The target is the bacterial ribosomal silencing factor RsfS: MEARKKALLAARLAEERKAEDVVVLDMRKVANFCDYFVICSAASQRRAAAIAELIEETFDQHGLVLKSVEGKREGVWILLDYSDIVIHIFFKDVRDYYSLDRLWADAKKVNVRGSRKTTPVTP

The starting antibody Fv, with its heavy (H:) and light (L:) chains each numbered sequentially, is: VH: EVQLVQSGAEVKKPGASVKVSCKASGYTRDLHTVHWVRQAPGQGLEWIGGILPVFDAAKYRQKFQGRVTMTADTSTSTVYMELSSLRSEDTAVYYCAREEQIERGGSISLVIAVWGQGTLVTVSS VL: DVQVTQSPSSLSASVGDRVTITCRSSQSLLSRTGRQRLSWYLHKPGKAPQLLIYEASNRASGVPDRFSGSGSGTDFTLTISSLQPEDFATYYCMQTLQTPYTFGQGTKVEIK

This is the structural model for those sequences.
């Protein structure tokens, strides 16, 4: 699966689990270490862990290899590194403190809505 | 509750194509992979492939590569499987089956849980 | 490709019997996320397959307590503690560790 599609899939899965402030950044012209960032916030540390778990399970079933994971046990700042994409899941209270979207403000934002053909599903 | 409703039985000649539809009733999910599985007379179950509807992204078992095409129409909650160059050994019941998310004690499992009723395809000269 | 093999291919049993079916994989079915990627299905002619067990040991919703699954790695077991008339069917294990997904050849449970 292409990096852009992987990033959009992660973003859509995060939204399904009620992630907030979901942003996809095209890193290809501003960094050498990955192609896309996915950044989102969760209302609780438990919600952050649940978002990470859904992404991991979905990606594992598609044969996508996790290079590393950080912060999953605590759920404050979870990093899922899939090499060409990197996924950041923050407990919302700390999102602004780390300021990743401001740090990478020169990265082009990718439109998450354009890949979605159905209305959001509620539990 | 999701139900998968498949198109009706088909009779085809060798060399023809068949296109089977699988429509999800009720709750629509374009993030849930839909798989196709068949059973020929006297045989076990055989996985054909699967499609992730949101990207129209399909994977096929090698033996079907080049003869099978899976597509999705998310506006109608329908996926399709088309099998071409039919042979008599393609006579089978064809099932669609969808992955569901099962939440259990804070864990999430992805499980092939909901099946269509099956579509009998008969290939005879 | 990952192959799964069931034993036995068929068995005859009476109502009330304990039935055990095994499934052996050509490689470990433990995923990178710690899940046993093995499911069990019941299949009757003219009906859709029915999920019984997922991730080796979890009963699907609505599946009676007499069905249980166990095992890890390469060796898995489906147990029916007291066979009922509606349980005469063919049972399949399926691995979902990696594509192509593969089924065991099936175990036909017949009335004695």
């Amino acid at each position: 699966m292409e990096a852009r599609k992987k990033a959009l899939l992660a973003a859509r899965l995060a939204e399904e689990r009620k992630a907030e402030d979901v942003v996809v950044l095209d890193m290809r012209k501003v960094a050498n270490f990955c192609d896309y960032f996915v950044i989102c916030s969760a209302a609780s540390q438990r919600r952050a862990a649940a978002i990470a778990e859904l992404i991991e399970e979905t990606f594992d079933q598609h044969g996508l290899v996790l290079k590393s994971v950080e912060g999953k046990r605590e759920g404050v700042w979870i990093l899922l590194d899939y090499s060409d994409i990197v996924i950041h899941i923050f407990f919302k209270d700390v999102r602004d403190y780390y300021s990743l979207d401001r740090l990478w403000a020169d990265a082009k934002k990718v439109n998450v809505r354009g890949s979605r053909k159905t209305t959001p599903v509620t539990p | 509750e999701v139900q998968l409703v498949q198109s009706g039985a088909e009779v085809k000649k060798p060399g023809a194509s068949v296109k089977v539809s699988c429509k999800a009733s009720g709750y629509t999910r374009d993030l849930h992979t839909v798989h196709w599985v068949r059973q020929a007379p006297g045989q076990g179950l055989e996985w054909i492939g699967g499609i992730l509807p949101v990207f129209d992204a399909a994977k096929y078992r090698q033996k079907f590569q080049g003869r099978v095409t899976m597509t999705a129409d998310t506006s109608t909650s329908t996926v399709y499987m088309e099998l071409s160059s039919l042979r008599s050994e393609d006579t089978a019941v064809y099932y669609c089956a969808r992955e569901e998310q099962i939440e259990r004690g804070g864990s999430i499992s992805l499980v092939i849980a909901v099946w269509g009723q099956g579509t009998l395809v008969t290939v005879s000269s | 490709d990952v192959q799964v093999t069931q034993s036995p291919s068929s068995l005859s049993a009476s109502v009330g019997d304990r039935v055990t079916i095994t499934c052996r994989s050509s490689q470990s079915l433990l995923s990178r996320t710690g899940r046993q990627r093995l499911s069990w299905y019941l299949h009757k002619p003219g009906k859709a397959p029915q999920l019984l067990i997922y991730e080796a040991s979890n009963r699907a919703s609505g599946v009676p307590d007499r069905f249980s699954g166990s095992g890890s790695g390469t060796d898995f077991t489906l147990t029916i503690s007291s066979l009922q008339p509606e349980d005469f069917a063919t049972y399949y294990c399926m691995q979902t560790l990696q594509t192509p997904y593969t089924f065991g050849q099936g175990t036909k449970v017949e009335i004695k």

Structures and outcomes alike come from computational prediction of the interface, with nothing measured in the lab.

The first step, H:Q101D/L:Y101Q, is predicted to leave the binder holding the target about as tightly as the starting design, which remains the reference. H:Q101 in CDR-H3 hydrogen-bonds to target E16 and R17 and rests on L54 (target residues carry no prefix). The aspartate forms a salt bridge with R17 but puts its charge beside E16, so gain and penalty may cancel. In CDR-L3, L:Y101 only grazes Q61, and the glutamine finds no stable partner. Meanwhile H:F55 trades L8 for M1, and H:L52 leaves L9.

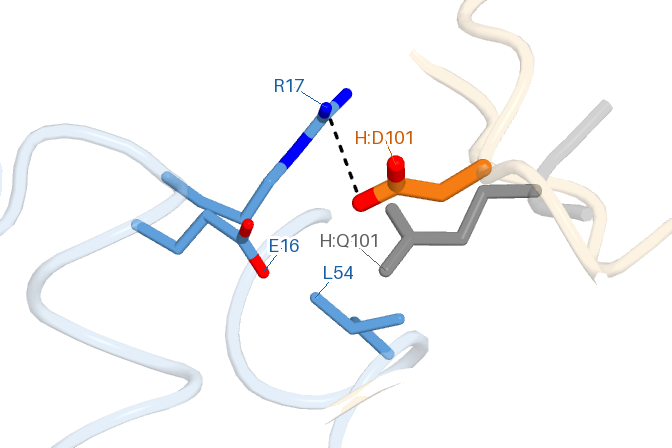
H:Q101D beside E16, R17 and L54, with the old side chain gray, the new one orange and target residues blue. In every panel, a dashed line is a polar contact in that particular model; the text goes by what most predictions agree on, which may be fewer bonds.

Predicted binding strength for the H:E99H/L:R37S variant is lower than for the reference. H:E99 in CDR-H3 hardly reaches Q61, whereas L:R37 in CDR-L1 forms salt bridges with E57 and D60. Serine cannot supply those, which is a plausible cause, but the variant has no reliable pose and the replacements cannot be judged separately.

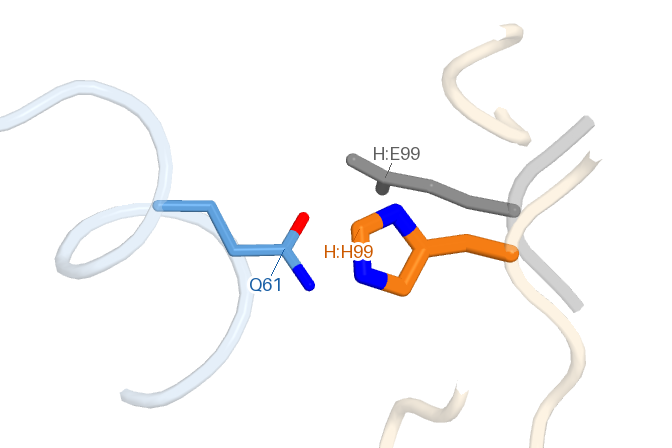
H:E99H with target Q61.

The H:T33V variant is modelled as a far worse binder than the reference. This CDR-H1 threonine makes only marginal contact with H62, and valine keeps its shape while exchanging the hydroxyl for a methyl. The complex can no longer be placed with confidence, an effect that so slight a contact does not explain.

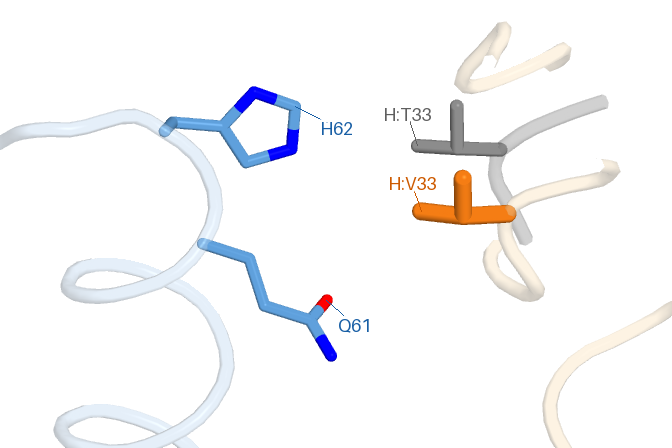
H:T33V near target Q61 and H62.

At the same position, H:T33I is expected to leave the binder holding the target far less tightly. Again the faint H62 contact gives way to an uncertain pose. Since valine and isoleucine both keep the beta branch and lack the hydroxyl, that polar group may be what matters, perhaps by supporting the binder's own loops.

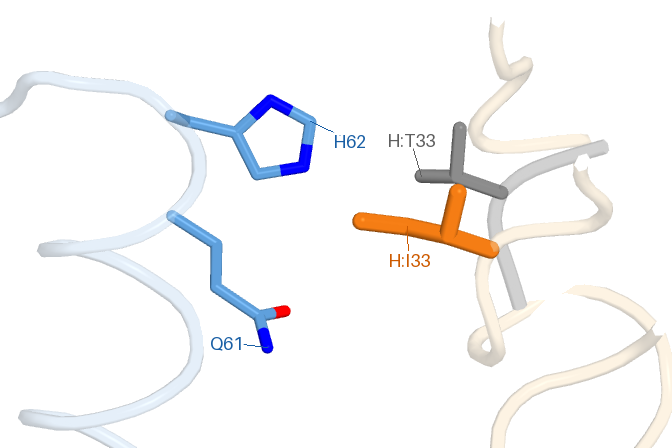
H:T33I near target Q61 and H62.

Computed binding strength for L:T33H, on the light chain, is far lower than for the reference. This CDR-L1 threonine lies against the helical residues E56 and E57 and hydrogen-bonds to E57. The variant gives no trustworthy structure to inspect, but a rigid imidazole ring may be the wrong shape so close to the helix.

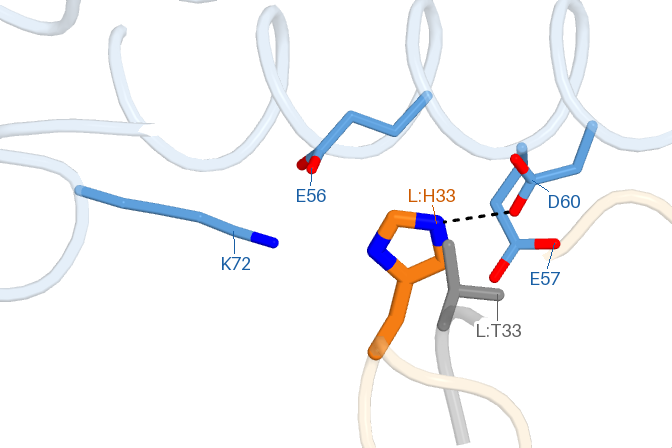
L:T33H with target E56, E57, D60 and K72.

The H:D30Q/H:L110N variant is predicted to be a far worse binder than the reference. H:D30 in CDR-H1 pairs with R12, while H:L110 in CDR-H3 sits against E57, T58 and Q61, with a backbone hydrogen bond to Q61. Glutamine removes the charge, asparagine removes hydrophobic surface, and no convincing pose remains. Either loss could be responsible, or both.

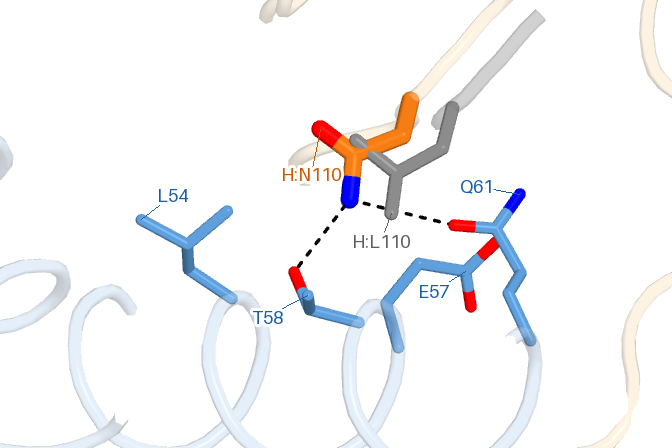
H:L110N among target L54, E57, T58 and Q61.

In the prediction, H:V54K/L:Y101R leaves the binder gripping the target much less tightly. H:V54 in CDR-H2 just brushes R12, as L:Y101 does Q61, and the variant's placement is uncertain. A lysine near R12 could be repelled, although the new arginine may contribute too.

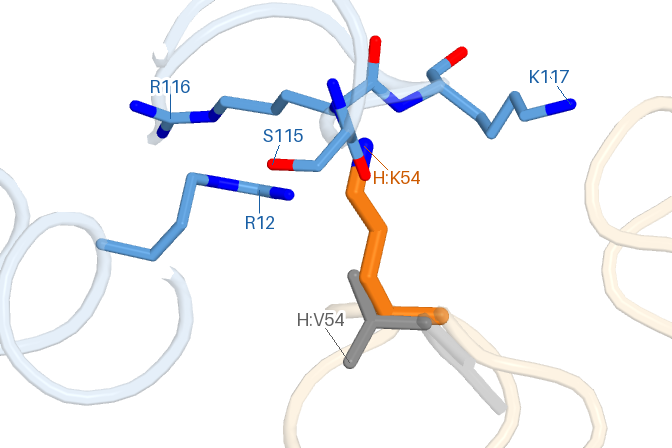
H:V54K laid onto the earlier design's pose, with target R12, S115, R116 and K117.

Modelled binding strength for H:Y27R is about level with the reference. Neither tyrosine nor arginine makes a lasting target contact from this CDR-H1 position, which probably explains why so large a chemical change is tolerated. The replacement is not kept.

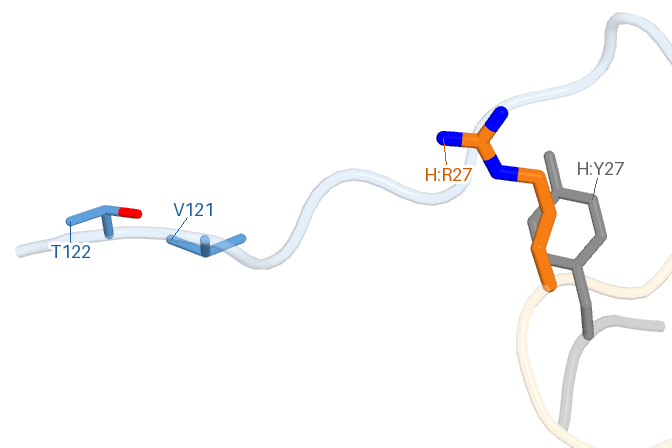
H:Y27R with target V121 and T122.

The L:T33I variant is a better predicted binder than the reference, and takes its place. The threonine's contacts with E56 and E57 go, hydrogen bond included, and isoleucine settles against D60, a turn along the helix. L:S31 now hydrogen-bonds to D60, while L:R32 loses its salt bridge there. Further off, H:L110 adds a backbone hydrogen bond to E57, H:L31 reaches L13, and H:L52 leaves L9. The hydroxyl is evidently dispensable here, and a branched aliphatic side chain seems to seat the loop in a way histidine cannot.

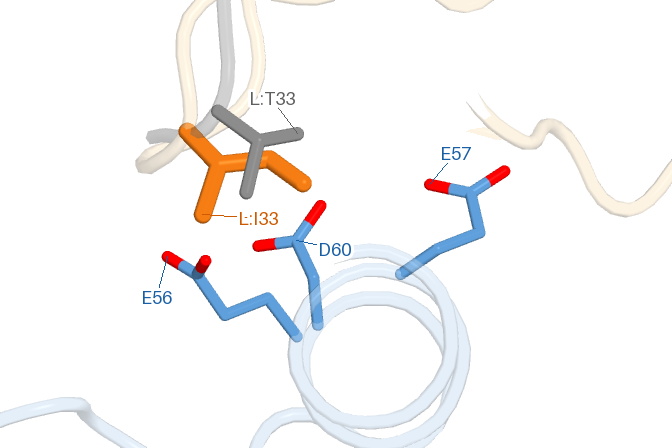
L:T33I beside target E56, E57 and D60.

On this background, H:L110F/L:R37K is predicted to leave the binder holding the target far less tightly. In the reference, H:L110 nestles against L54, E57 and T58, its backbone bonded to E57 and Q61, while L:R37 bridges E57 and D60. Phenylalanine may crowd the helix and lysine may not span the two acids, but without a dependable pose or separate replacements, this step cannot apportion the loss.

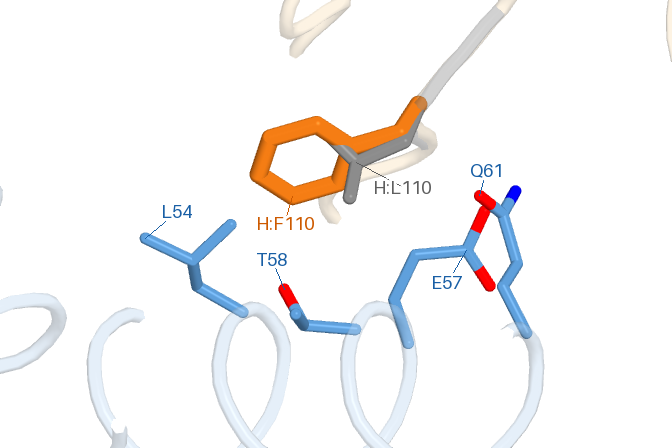
H:L110F laid onto the earlier design's pose, with target L54, E57, T58 and Q61.

Expected binding strength for L:R37N alone is far lower than for the reference. The arginine's salt bridges to E57 and D60 are removed, and the complex becomes poorly defined. Asparagine is neutral and probably too short to reach either carboxylate. Here the effect belongs to this position alone.

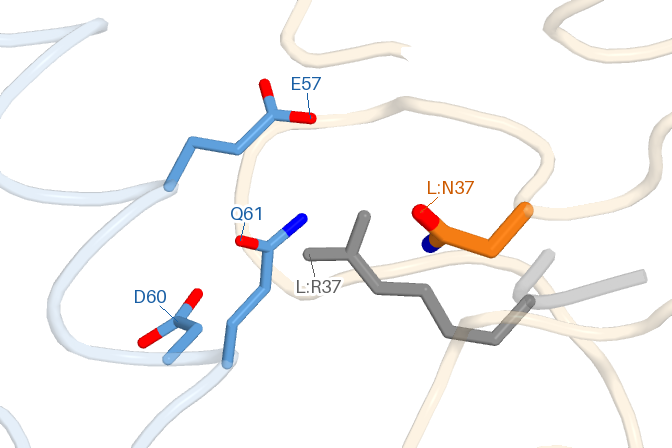
L:R37N with target E57, D60 and Q61.

The H:E99K variant is computed to be a far better binder than the reference, and is carried forward. Where glutamate scarcely meets Q61, lysine lies along it and donates a hydrogen bond. L:R37 also comes to rest on Q61, and H:L31 gains contact with L9. The longer side chain seems to fill out the interface around Q61, and removing a negative charge near this acidic helix may help as well.

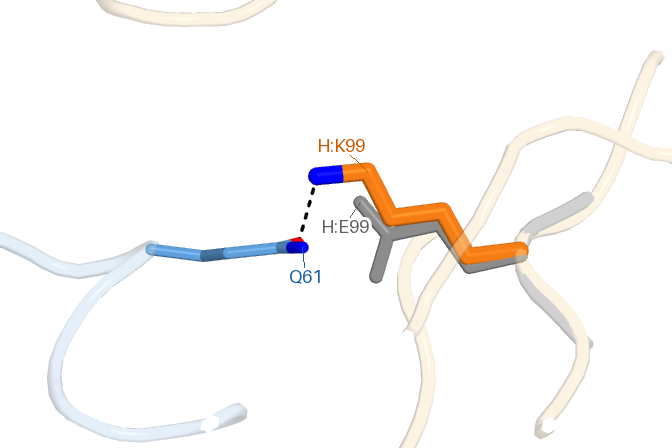
H:E99K with target Q61.

Adding H:A57E/H:S107R is predicted to leave the binder holding the target more tightly, and the pair joins the reference. H:A57 in CDR-H2 has no stable partner, whereas glutamate lies against K5 and forms a salt bridge with it. H:S107 in CDR-H3 only skims E53, whereas arginine pairs with it. Each replacement extends a short side chain toward an opposite charge, though how they share the benefit is unknown.

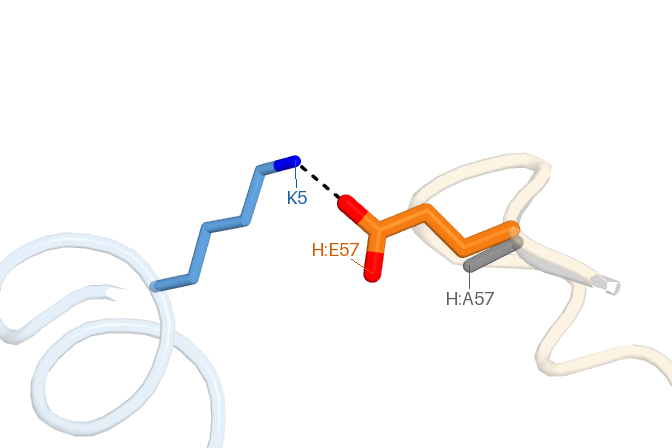
H:A57E with target K5.

Modelled binding strength for L:R37Q is lower than for the reference. Glutamine gives up the salt bridges to E57 and D60 and the packing against Q61, keeping only glancing contact with E57 and Q61. The surroundings shift too: L:S31 loses D60, L:R32 loses V65, and H:I108 trades E53 for R17. New packing of H:L110 on Q61 and L:I33 on E57 apparently cannot compensate.

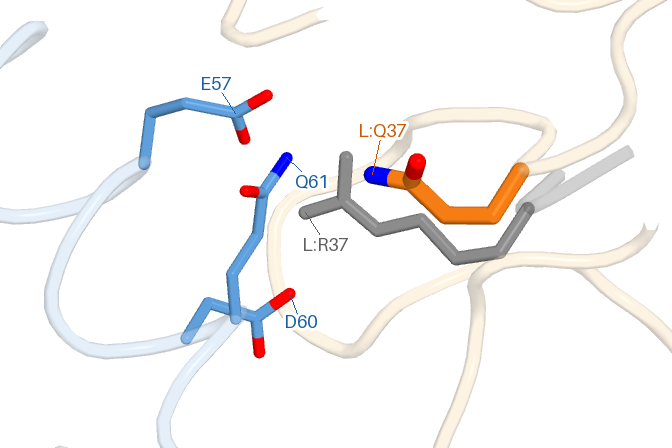
L:R37Q with target E57, D60 and Q61.

The H:K99Y variant is predicted to be about as good a binder as the reference, so lysine stays. Tyrosine likewise lies against Q61 and hydrogen-bonds to it, although L:R37 slips off Q61 and H:H32 loses a hydrogen bond to E16. That a neutral residue does as well suggests that engaging Q61, or being rid of the glutamate, matters more than positive charge.

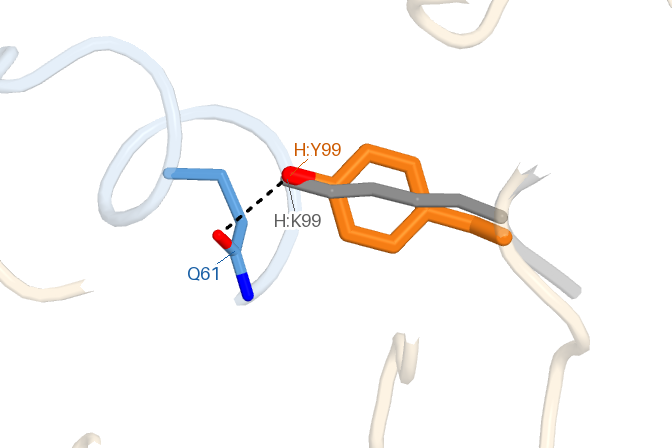
H:K99Y with target Q61.

By itself, L:R37K is expected to leave the binder holding the target less tightly, and is not kept. Lysine retains the salt bridge to E57 but loses D60 and Q61, while H:L110 gains packing against Q61. Charge alone therefore seems insufficient: arginine's broad guanidinium can engage acids a helical turn apart, which lysine's amine does not manage here.

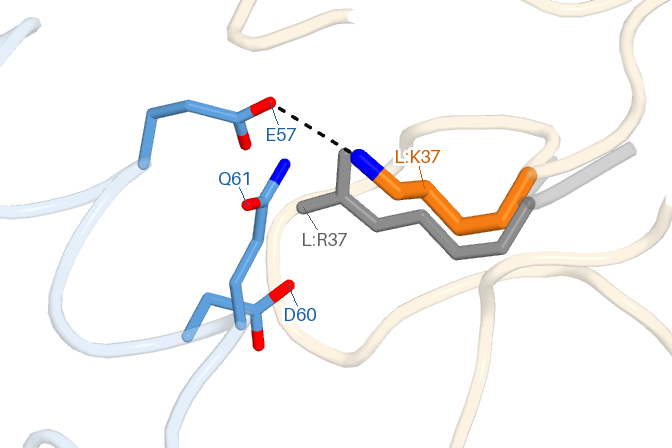
L:R37K with target E57, D60 and Q61.

The best design of the series carries H:A57E/H:E99K/H:S107R/L:T33I, has a confidently modelled interface, and is predicted to bind far better than the start: VH: EVQLVQSGAEVKKPGASVKVSCKASGYTRDLHTVHWVRQAPGQGLEWIGGILPVFDEAKYRQKFQGRVTMTADTSTSTVYMELSSLRSEDTAVYYCARKEQIERGGRISLVIAVWGQGTLVTVSS VL: DVQVTQSPSSLSASVGDRVTITCRSSQSLLSRIGRQRLSWYLHKPGKAPQLLIYEASNRASGVPDRFSGSGSGTDFTLTISSLQPEDFATYYCMQTLQTPYTFGQGTKVEIK

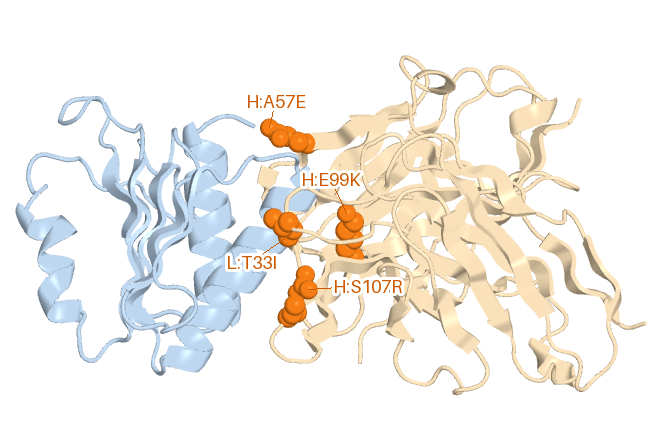
The whole final complex, with the target pale blue, the binder pale orange and the side chains that differ from the start as orange spheres.

The predictions favor a binder that complements two helical stretches of RsfS. Along the acidic one, from E53 to Q61, the clearest preference is for arginine at L:37, where lysine, glutamine and asparagine all fall short. L:R35 and H:R107 supply further positive charge. Isoleucine is preferred at L:33, against D60, and H:99 does best with a long hydrogen-bond donor that reaches Q61, either lysine or tyrosine. H:I108 and H:L110 provide aliphatic packing, though the leucine is only ever replaced alongside another residue.

Along the stretch from K5 to R17, the modelled interface matches charges individually: H:E57 with K5, H:D30 with R12, H:R29 with E16 and H:E103 with R17. H:L31 and H:F55 cover the hydrophobic surface around L9, and neutral H:Q101 serves both E16 and R17. These assignments rest mainly on contacts rather than isolated replacements. The predictions argue against glutamate at H:99, histidine at L:33, and valine or isoleucine in place of H:T33, a residue worth keeping despite how little of the target it touches.